# An antibody Fv against a helix and loop of a glyoxalase-family protein

The binder covers one face of a helix, the loop that follows it and an arginine on a nearby strand. This surface belongs to a glyoxalase/bleomycin resistance protein/dioxygenase from Alphaproteobacteria, and the binder is an antibody Fv with two chains, VH and VL. All structures and outcomes here are predicted by computation, and none comes from a laboratory measurement.

Target sequence: MILELHHIQLAMPEGEEQAARTFYCDVLGLCEVDKPEELRSRGGAWFESGSVKVHLGVETPFAPAKKAHPAFRVEKLDRAIAALQSRGIGFRFDTDLPGVRRIYVSDPFGNRIELLELI

Starting design: VH: QLQLQESGPGLVKPSETLTLTCTVSGGSVSAGGVMWVWIRQPPGKGLEWIGHIFQGGNTYYNPSLKSRVTVSVDTSKNQFSLKLNSVAATDTALYYCARASLLDGLFAADIWGQGTLVTVSS VL: QSALTQPASVSGSPGQSITISCTGTSSDKVREDYVSWYQQHPGKAPELMIYKVNKRPSGVSDRFSGSKSGNTASLTISGLQAEDEADYYCSSLDNNGNYVFGGGTKLTVL

A model of the two together, with the target as the first chain:
Amino acid sequence: MILELHHIQLAMPEGEEQAARTFYCDVLGLCEVDKPEELRSRGGAWFESGSVKVHLGVETPFAPAKKAHPAFRVEKLDRAIAALQSRGIGFRFDTDLPGVRRIYVSDPFGNRIELLELI
Amino acid sequence: QLQLQESGPGLVKPSETLTLTCTVSGGSVSAGGVMWVWIRQPPGKGLEWIGHIFQGGNTYYNPSLKSRVTVSVDTSKNQFSLKLNSVAATDTALYYCARASLLDGLFAADIWGQGTLVTVSS
Amino acid sequence: QSALTQPASVSGSPGQSITISCTGTSSDKVREDYVSWYQQHPGKAPELMIYKVNKRPSGVSDRFSGSKSGNTASLTISGLQAEDEADYYCSSLDNNGNYVFGGGTKLTVL
Repeated sequence: MILELHHIQLAMPEGEEQAARTFYCDVLGLCEVDKPEELRSRGGAWFESGSVKVHLGVETPFAPAKKAHPAFRVEKLDRAIAALQSRGIGFRFDTDLPGVRRIYVSDPFGNRIELLELI
Repeated sequence: QLQLQESGPGLVKPSETLTLTCTVSGGSVSAGGVMWVWIRQPPGKGLEWIGHIFQGGNTYYNPSLKSRVTVSVDTSKNQFSLKLNSVAATDTALYYCARASLLDGLFAADIWGQGTLVTVSS
Repeated sequence: QSALTQPASVSGSPGQSITISCTGTSSDKVREDYVSWYQQHPGKAPELMIYKVNKRPSGVSDRFSGSKSGNTASLTISGLQAEDEADYYCSSLDNNGNYVFGGGTKLTVL
């Protein structure tokens, strides 16, 4: 029935596409891709790397979810941490899940993002 | 070859602002992959990481000092600086500037200045 | 107060090996191998001796070695010499990625 996760949709405030690029491209290393022309007037931005596909869509009024979040697997968590540190972006270690090393970080809009490395 | 030298006042009055400057020689303050760091050591006590700045101007500050501290870079002078507002006697310390390099996924302070003593006293 | 616990002092005789411990808690990342060691002679700046638990920067003698078990890191100095007399600090990250230092250990060479 379900084969794979095709993409994740996150919400963002209207007019904040540059803040999204700064975080999802410059910090997380995704690449912005063009939205279909039919969808461009809605605002937002799409970001991809390999099979990882993240869609940021405008939601008005905007409020980030407190608990719901994507989890991205990274090859080396230490390198993700160094990238966050070099940008002055706060994060928090979490050690509650056996078999993984992971951190939580907030995107510019307050969306929770989990980054993890399998042990 | 890379050397760091702190400069600034040795005596600062309570409630005033401490400003220290670190001059980088034998290298560039704009070098990639490093952090420029301020660390202090109160007399007879251990080390405390104050804050740092990365290339591109991104900063990070010890939360206990965050409301009072600013770290900045002046590329034209090849320097970076510490500003600590509203000093008190507990800010009396030996202040070091340092370079931290990314070593196997961990930044570590691999080059240090000689340190400069700052006394906060009326 | 430091989250990283070191003994206040250790001592040894020339030619012996000594070990300095650095014990973390759930509030730091010693268990995750975020550990560095610094040597500080009196009146001098600290010097990086070990990073990432057990790695030596260029120019540091192989008499200095590091190890870790669980949340306790150790610095071992073999073939103890008079010039090894100094203060030694471990460092790690806390749960929010801030750099933290241990309280320091004074090594006396007898």

On the target, the site runs along the helix from D78 to R87, continues through the loop from G88 to T95, and includes R101 on the strand. Residues are numbered sequentially along each chain, not by an antibody scheme. Each mutation is made in the best design so far, called the reference, and judged against it.

## 1. VL D94→L

Problem: What happens when leucine replaces this aspartate in CDR-L3 of the starting design?

Solution: The mutation is predicted to destabilize the complex. VL D94 only grazes target F93, and the leucine variant cannot be placed reliably on the target, so the contacts do not explain the loss. The starting design remains the reference.

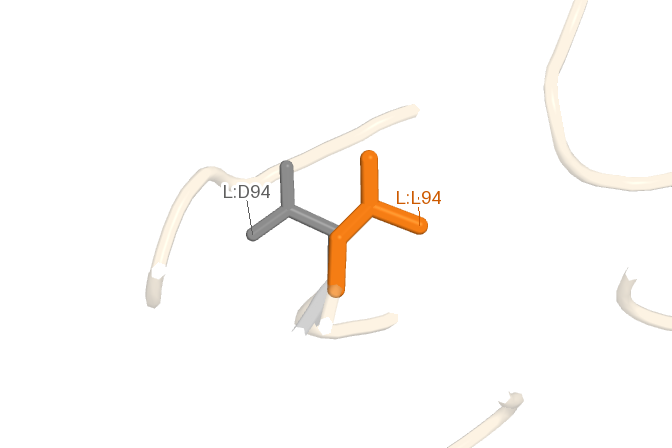
VL D94→L, with the old side chain gray and the new one orange; target residues, blue in these close-ups, are too distant to be drawn here. These views use one predicted model apiece and draw its polar contacts as dashes; a bond that most other predictions lack is treated as absent in the text.

## 2. VL D94→W

Problem: How does tryptophan fare at the same position?

Solution: Predicted binding is essentially unchanged, and the aspartate stays. The tryptophan only brushes target F91 and F93, but contacts shift elsewhere. VH N58 gains a hydrogen bond to the backbone of target R87, while VL R31 and VL L93 pick up packing against target F93 and Q85, respectively. The hydrogen bonds from VL N95 to target F93 and from VL N96 to target R92 disappear. These gains and losses may roughly cancel.

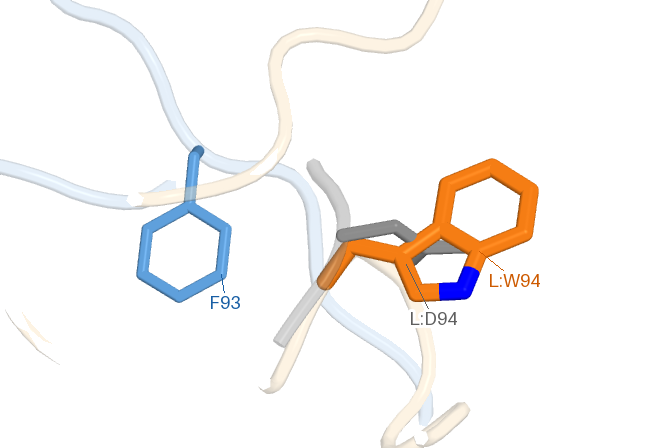
VL D94→W beside target F93.

## 3. VL G97→F

Problem: What follows from exchanging a CDR-L3 glycine for phenylalanine?

Solution: Affinity is expected to be sharply reduced, and the variant is dropped. VL G97 lies at the fringe of target Q85, F91 and F93, and with phenylalanine no dependable bound arrangement emerges. The ring may lack room, or CDR-L3 may need a backbone shape that glycine adopts more easily than other residues.

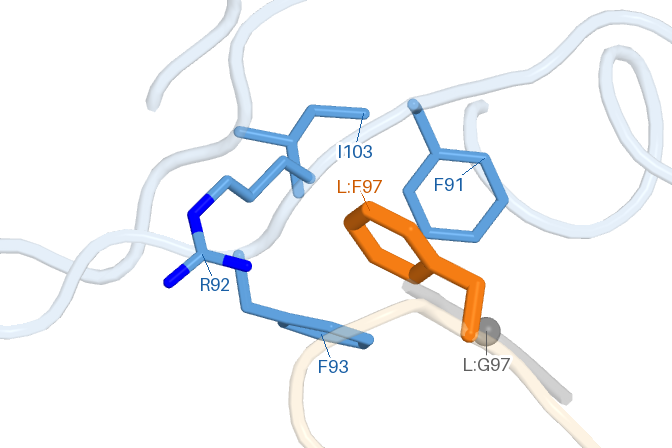
VL G97→F, laid onto the reference pose, with target F91, R92, F93 and I103.

## 4. VH F54→E

Problem: How does the complex respond when a CDR-H2 phenylalanine becomes glutamate?

Solution: This mutation is predicted to boost binding. Both side chains rest against target S86, but new packing appears elsewhere: VH M35 on target S86, VH Y60 on target G88, and VL L93 on target Q85. A flexible, polar side chain may suit this polar end of the helix better than a rigid ring, letting its neighbours settle closer. The reference now carries VH E54.

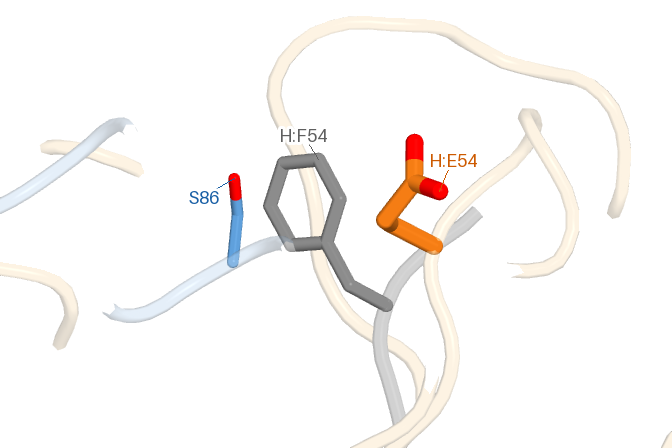
VH F54→E next to target S86.

## 5. VL L93→V

Problem: What is the effect of trading leucine for valine in CDR-L3?

Solution: The variant underperforms badly in silico, so leucine is retained. In the reference, VL L93 lies against target Q85 and F93, whereas the valine variant has no convincing placement. Valine is also hydrophobic, but it is shorter and branches nearer the backbone, so it probably cannot reach the same surface.

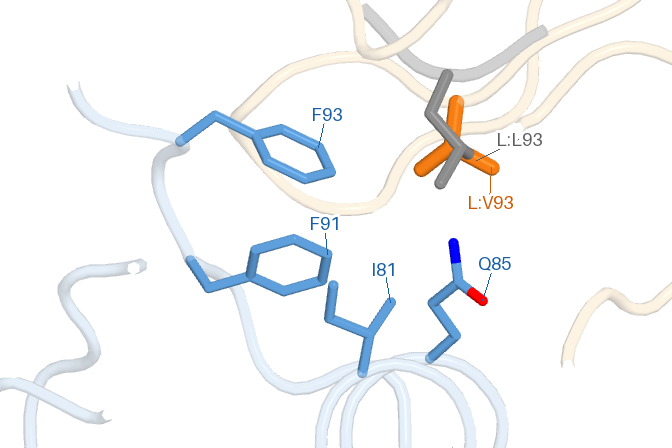
VL L93→V, superimposed on the reference pose, with target I81, Q85, F91 and F93.

## 6. VL N95→D

Problem: Aspartate has nearly the shape of asparagine but carries a charge. How does it compare at this CDR-L3 position?

Solution: It is predicted to destabilize the complex severely and is not kept. VL N95 forms a backbone-to-backbone hydrogen bond with target F93. Aspartate has the same backbone atoms, yet the variant's binding geometry is uncertain. The neutral amide may help hold the loop in position for that bond.

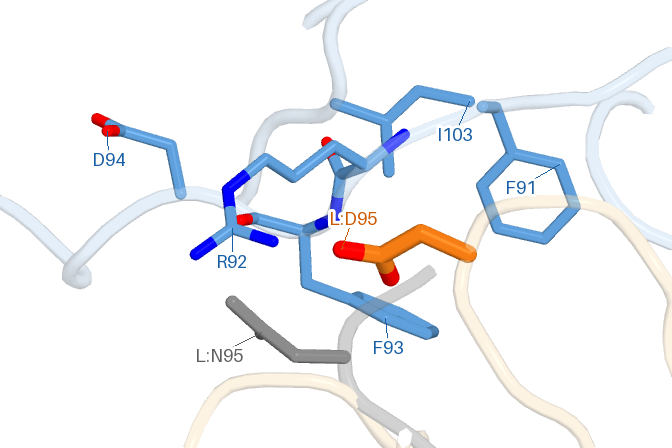
VL N95→D, overlaid on the reference pose, with target F91, R92, F93, D94 and I103.

## 7. VH T59→R

Problem: What does arginine do in place of this CDR-H2 threonine?

Solution: Predicted binding is greatly diminished, leaving the reference as it was. VH T59 makes only glancing contact with target R87 and G88, and the variant yields no trustworthy complex. Repulsion from target R87 is plausible, as is disturbance of the neighbouring VH N58 and VH Y60, but neither is established.

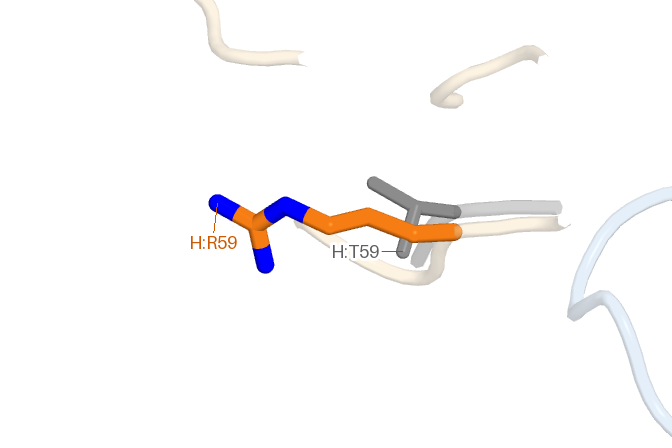
VH T59→R, with no target residue near enough to be drawn.

## 8. VL N95→S

Problem: How does serine, small, polar and neutral, perform at VL position 95?

Solution: A large reduction in affinity is expected, and asparagine stays. The variant has no well-defined bound position, so the backbone bond to target F93 cannot be confirmed. Since serine is uncharged, charge alone cannot account for both this result and that of aspartate.

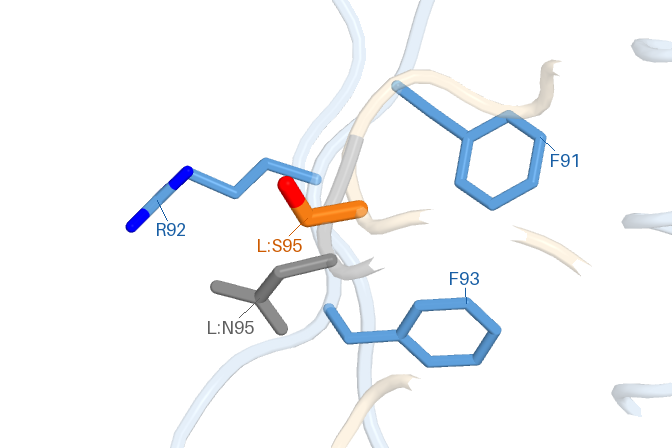
VL N95→S, placed on the reference pose, with target F91, R92 and F93.

## 9. VH H52→Y

Problem: What comes of swapping histidine for tyrosine in CDR-H2?

Solution: The mutation is predicted to diminish binding and is set aside. Both residues hydrogen-bond to the backbone of target Q85. Tyrosine also presses against that glutamine, while VL L93 loses its packing there. The larger ring may crowd a spot that histidine already fits, so an added contact need not be a net gain.

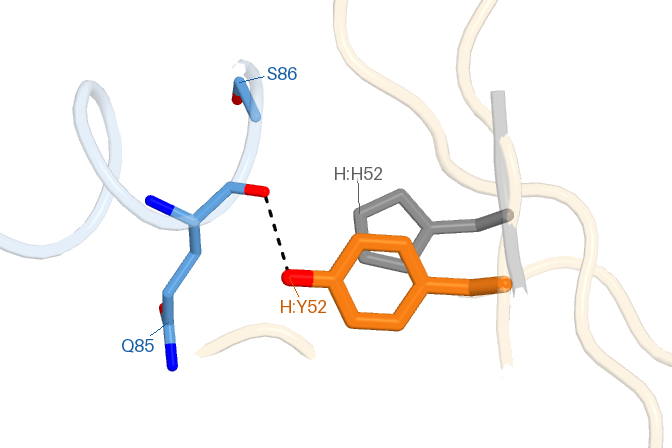
VH H52→Y with target Q85 and S86.

## 10. VL N95→Q

Problem: Glutamine carries asparagine's amide on a chain one carbon longer. How does it rank?

Solution: It underperforms the reference in silico and is not carried forward. Where VL N95 pairs with the backbone of target F93, the variant again gives no reliable arrangement to inspect. Together, the substitutions here suggest that both the amide and its reach matter, although a backbone contact cannot show why.

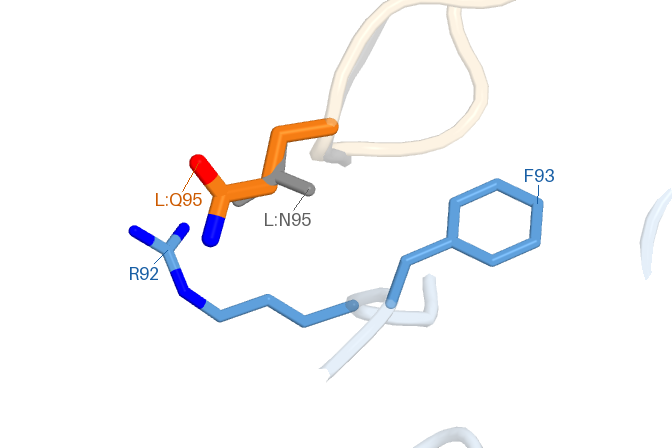
VL N95→Q near target R92 and F93.

## 11. VH E54→S

Problem: What happens when the glutamate at VH position 54 gives way to serine?

Solution: Serine is expected to enhance affinity. It keeps the packing against target S86 and adds a hydrogen bond to that residue's backbone. Meanwhile VH M35 shifts from target S86 to Q85, and VL L93 no longer packs against target Q85. Backbone groups at a helix end often have bonding capacity to spare, and a short hydroxyl side chain seems well placed to use it. VH S54 enters the reference.

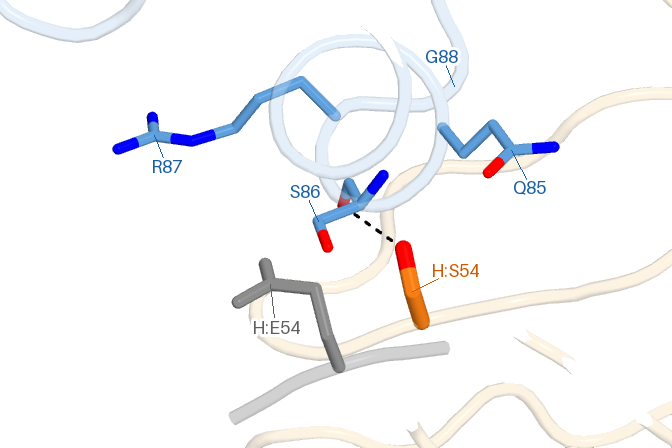
VH E54→S alongside target Q85, S86, R87 and G88.

## 12. VH G105→D

Problem: How does aspartate compare with glycine at this position in CDR-H3?

Solution: The complex is predicted to be strongly destabilized, so glycine remains. VH G105 only skims target D78 and A82, but aspartate pushes its negative charge up against target D78. VH L102 and VH F107 gain packing along the helix, yet the salt bridge from VL E32 to target R101 is lost, as is the packing of VH M35 on target Q85 and VH Y60 on target G88. Repulsion between the carboxylates probably drives this rearrangement.

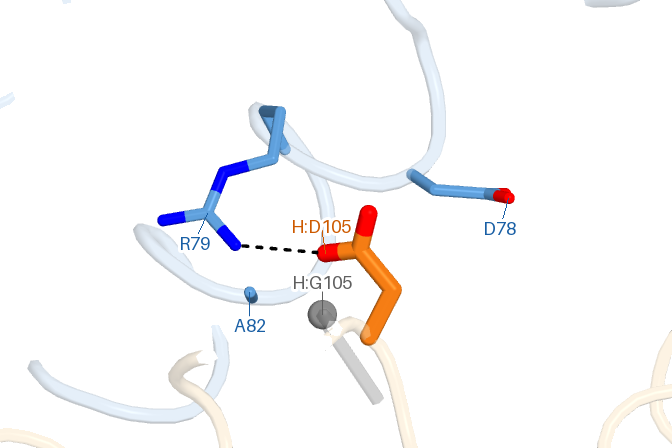
VH G105→D with target D78, R79 and A82.

## 13. VL G97→A

Problem: What does adding a single methyl group do at VL position 97?

Solution: It is expected to reduce affinity, and the reference stands. Glycine lightly touches target F91 and F93, whereas alanine sits against target F91. That contact does not itself explain the loss. With phenylalanine also disfavored, tight space or a need for glycine's backbone freedom is a reasonable inference.

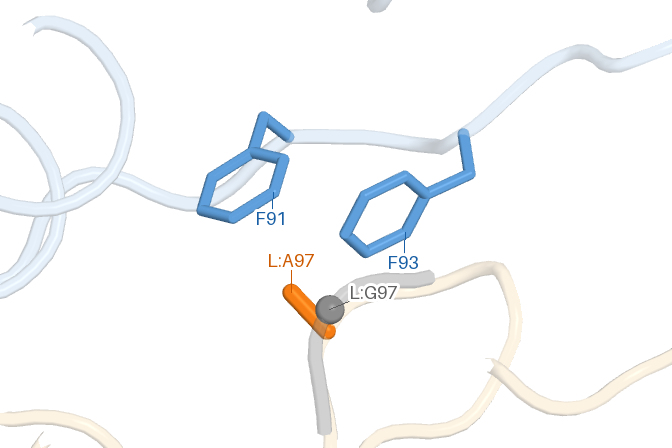
VL G97→A beside target F91 and F93.

## 14. VH S54→D

Problem: How does the design respond to aspartate in place of serine at VH position 54?

Solution: It underperforms by a wide margin in silico, and serine is kept. Aspartate still meets target S86 but loses the hydrogen bond to its backbone. VH M35 and VH F107 shift their packing from target Q85 to S86, and VL Y34 gains a hydrogen bond to target R101. The lost bond and thinner coverage of target Q85 probably contribute. Glutamate outranks phenylalanine here, so negative charge alone is an unlikely explanation.

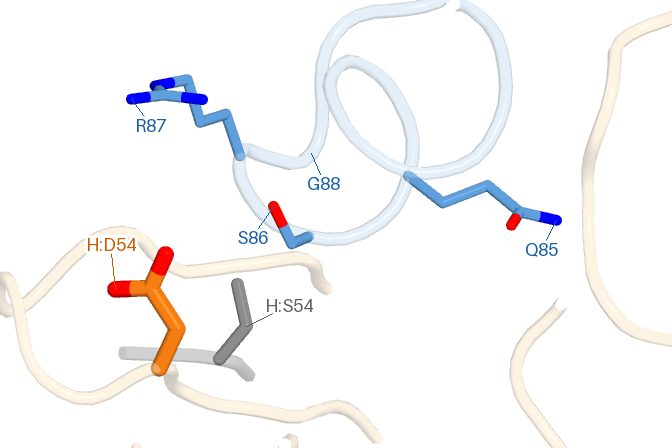
VH S54→D with target Q85, S86, R87 and G88.

## 15. VH A109→F

Problem: What results when an alanine in CDR-H3 becomes phenylalanine?

Solution: The mutation is predicted to stabilize the complex, and VH F109 joins the reference. Neither side chain makes lasting contact with the target, so the interface offers no direct explanation. The ring might support CDR-H3 or the packing between VH and VL, but that is conjecture.

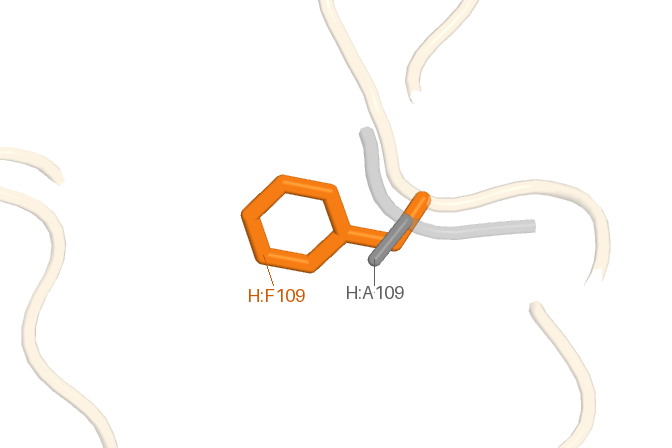
VH A109→F, with no target residue within drawing range.

## 16. VH S54→Y

Problem: Tyrosine, like serine, bears a hydroxyl. How does it fare at VH position 54?

Solution: Tyrosine is predicted to diminish binding, so serine stays. Packing against target S86 survives, but the hydrogen bond to its backbone is gone, and VL E32 loses its packing on target F93. A hydroxyl at the far end of a ring probably overshoots the backbone group that serine reaches.

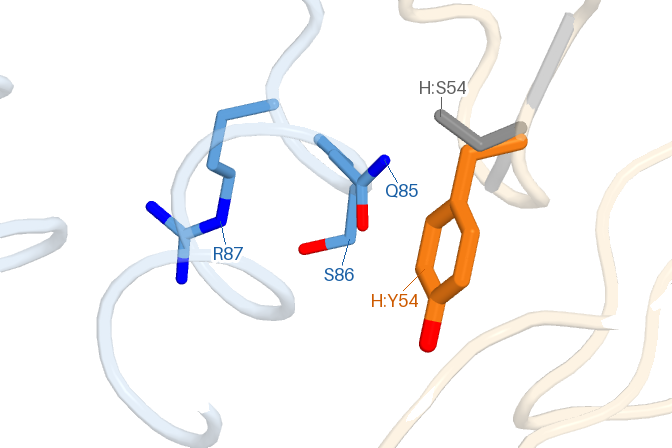
VH S54→Y near target Q85, S86 and R87.

## The best design

The best of the series differs from the start by VH F54→S and VH A109→F, and it far outperforms the starting design in silico. Its interface is modelled with confidence.

Final design: VH: QLQLQESGPGLVKPSETLTLTCTVSGGSVSAGGVMWVWIRQPPGKGLEWIGHISQGGNTYYNPSLKSRVTVSVDTSKNQFSLKLNSVAATDTALYYCARASLLDGLFAFDIWGQGTLVTVSS VL: QSALTQPASVSGSPGQSITISCTGTSSDKVREDYVSWYQQHPGKAPELMIYKVNKRPSGVSDRFSGSKSGNTASLTISGLQAEDEADYYCSSLDNNGNYVFGGGTKLTVL

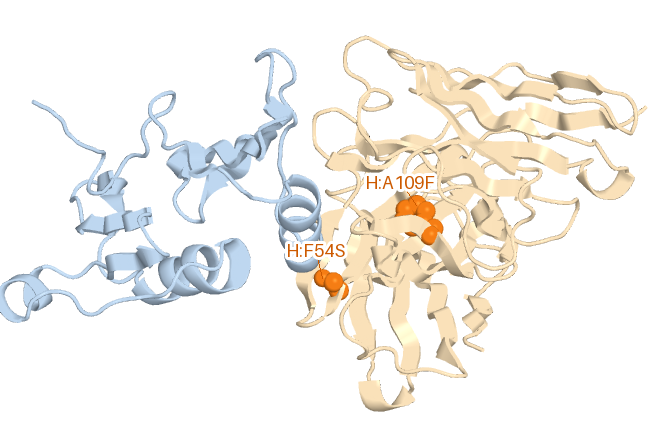
The whole final complex, with the target pale blue, the binder pale orange, and the side chains that differ from the start, VH S54 and VH F109, as orange spheres.

## What this target wants from a binder

At the end of the target helix, the predictions favor compact polar side chains that reach the backbone: serine at VH 54 for target S86, and histidine at VH 52 near target Q85. Beside them, VH N58 rests against target R87, and VH Y60 covers target G88 and G90. Along the helix, the modelled interface uses hydrophobic VH M35, L106 and F107 to cover target D78, A82 and Q85, while VL Y34 and Y99 hydrogen-bond to target D78 and Q85, respectively. Away from the target, phenylalanine is preferred to alanine at VH 109.

In the target loop, F93 is the focus, with VL E32, Y34 and L93 gathered around it. The predictions favor leucine's reach at VL 93 and asparagine at VL 95, whose backbone pairs with that of target F93. The nearby arginines take polar partners: acidic VL E32 for target R101, and VL N96 for target R92.

The predictions disfavor an acid at VH 105 beside target D78, arginine at VH 59, tyrosine at VH 52 and leucine at VL 94. They also argue against adding a side chain to VL G97, or replacing VH S54 with an aromatic or acidic residue.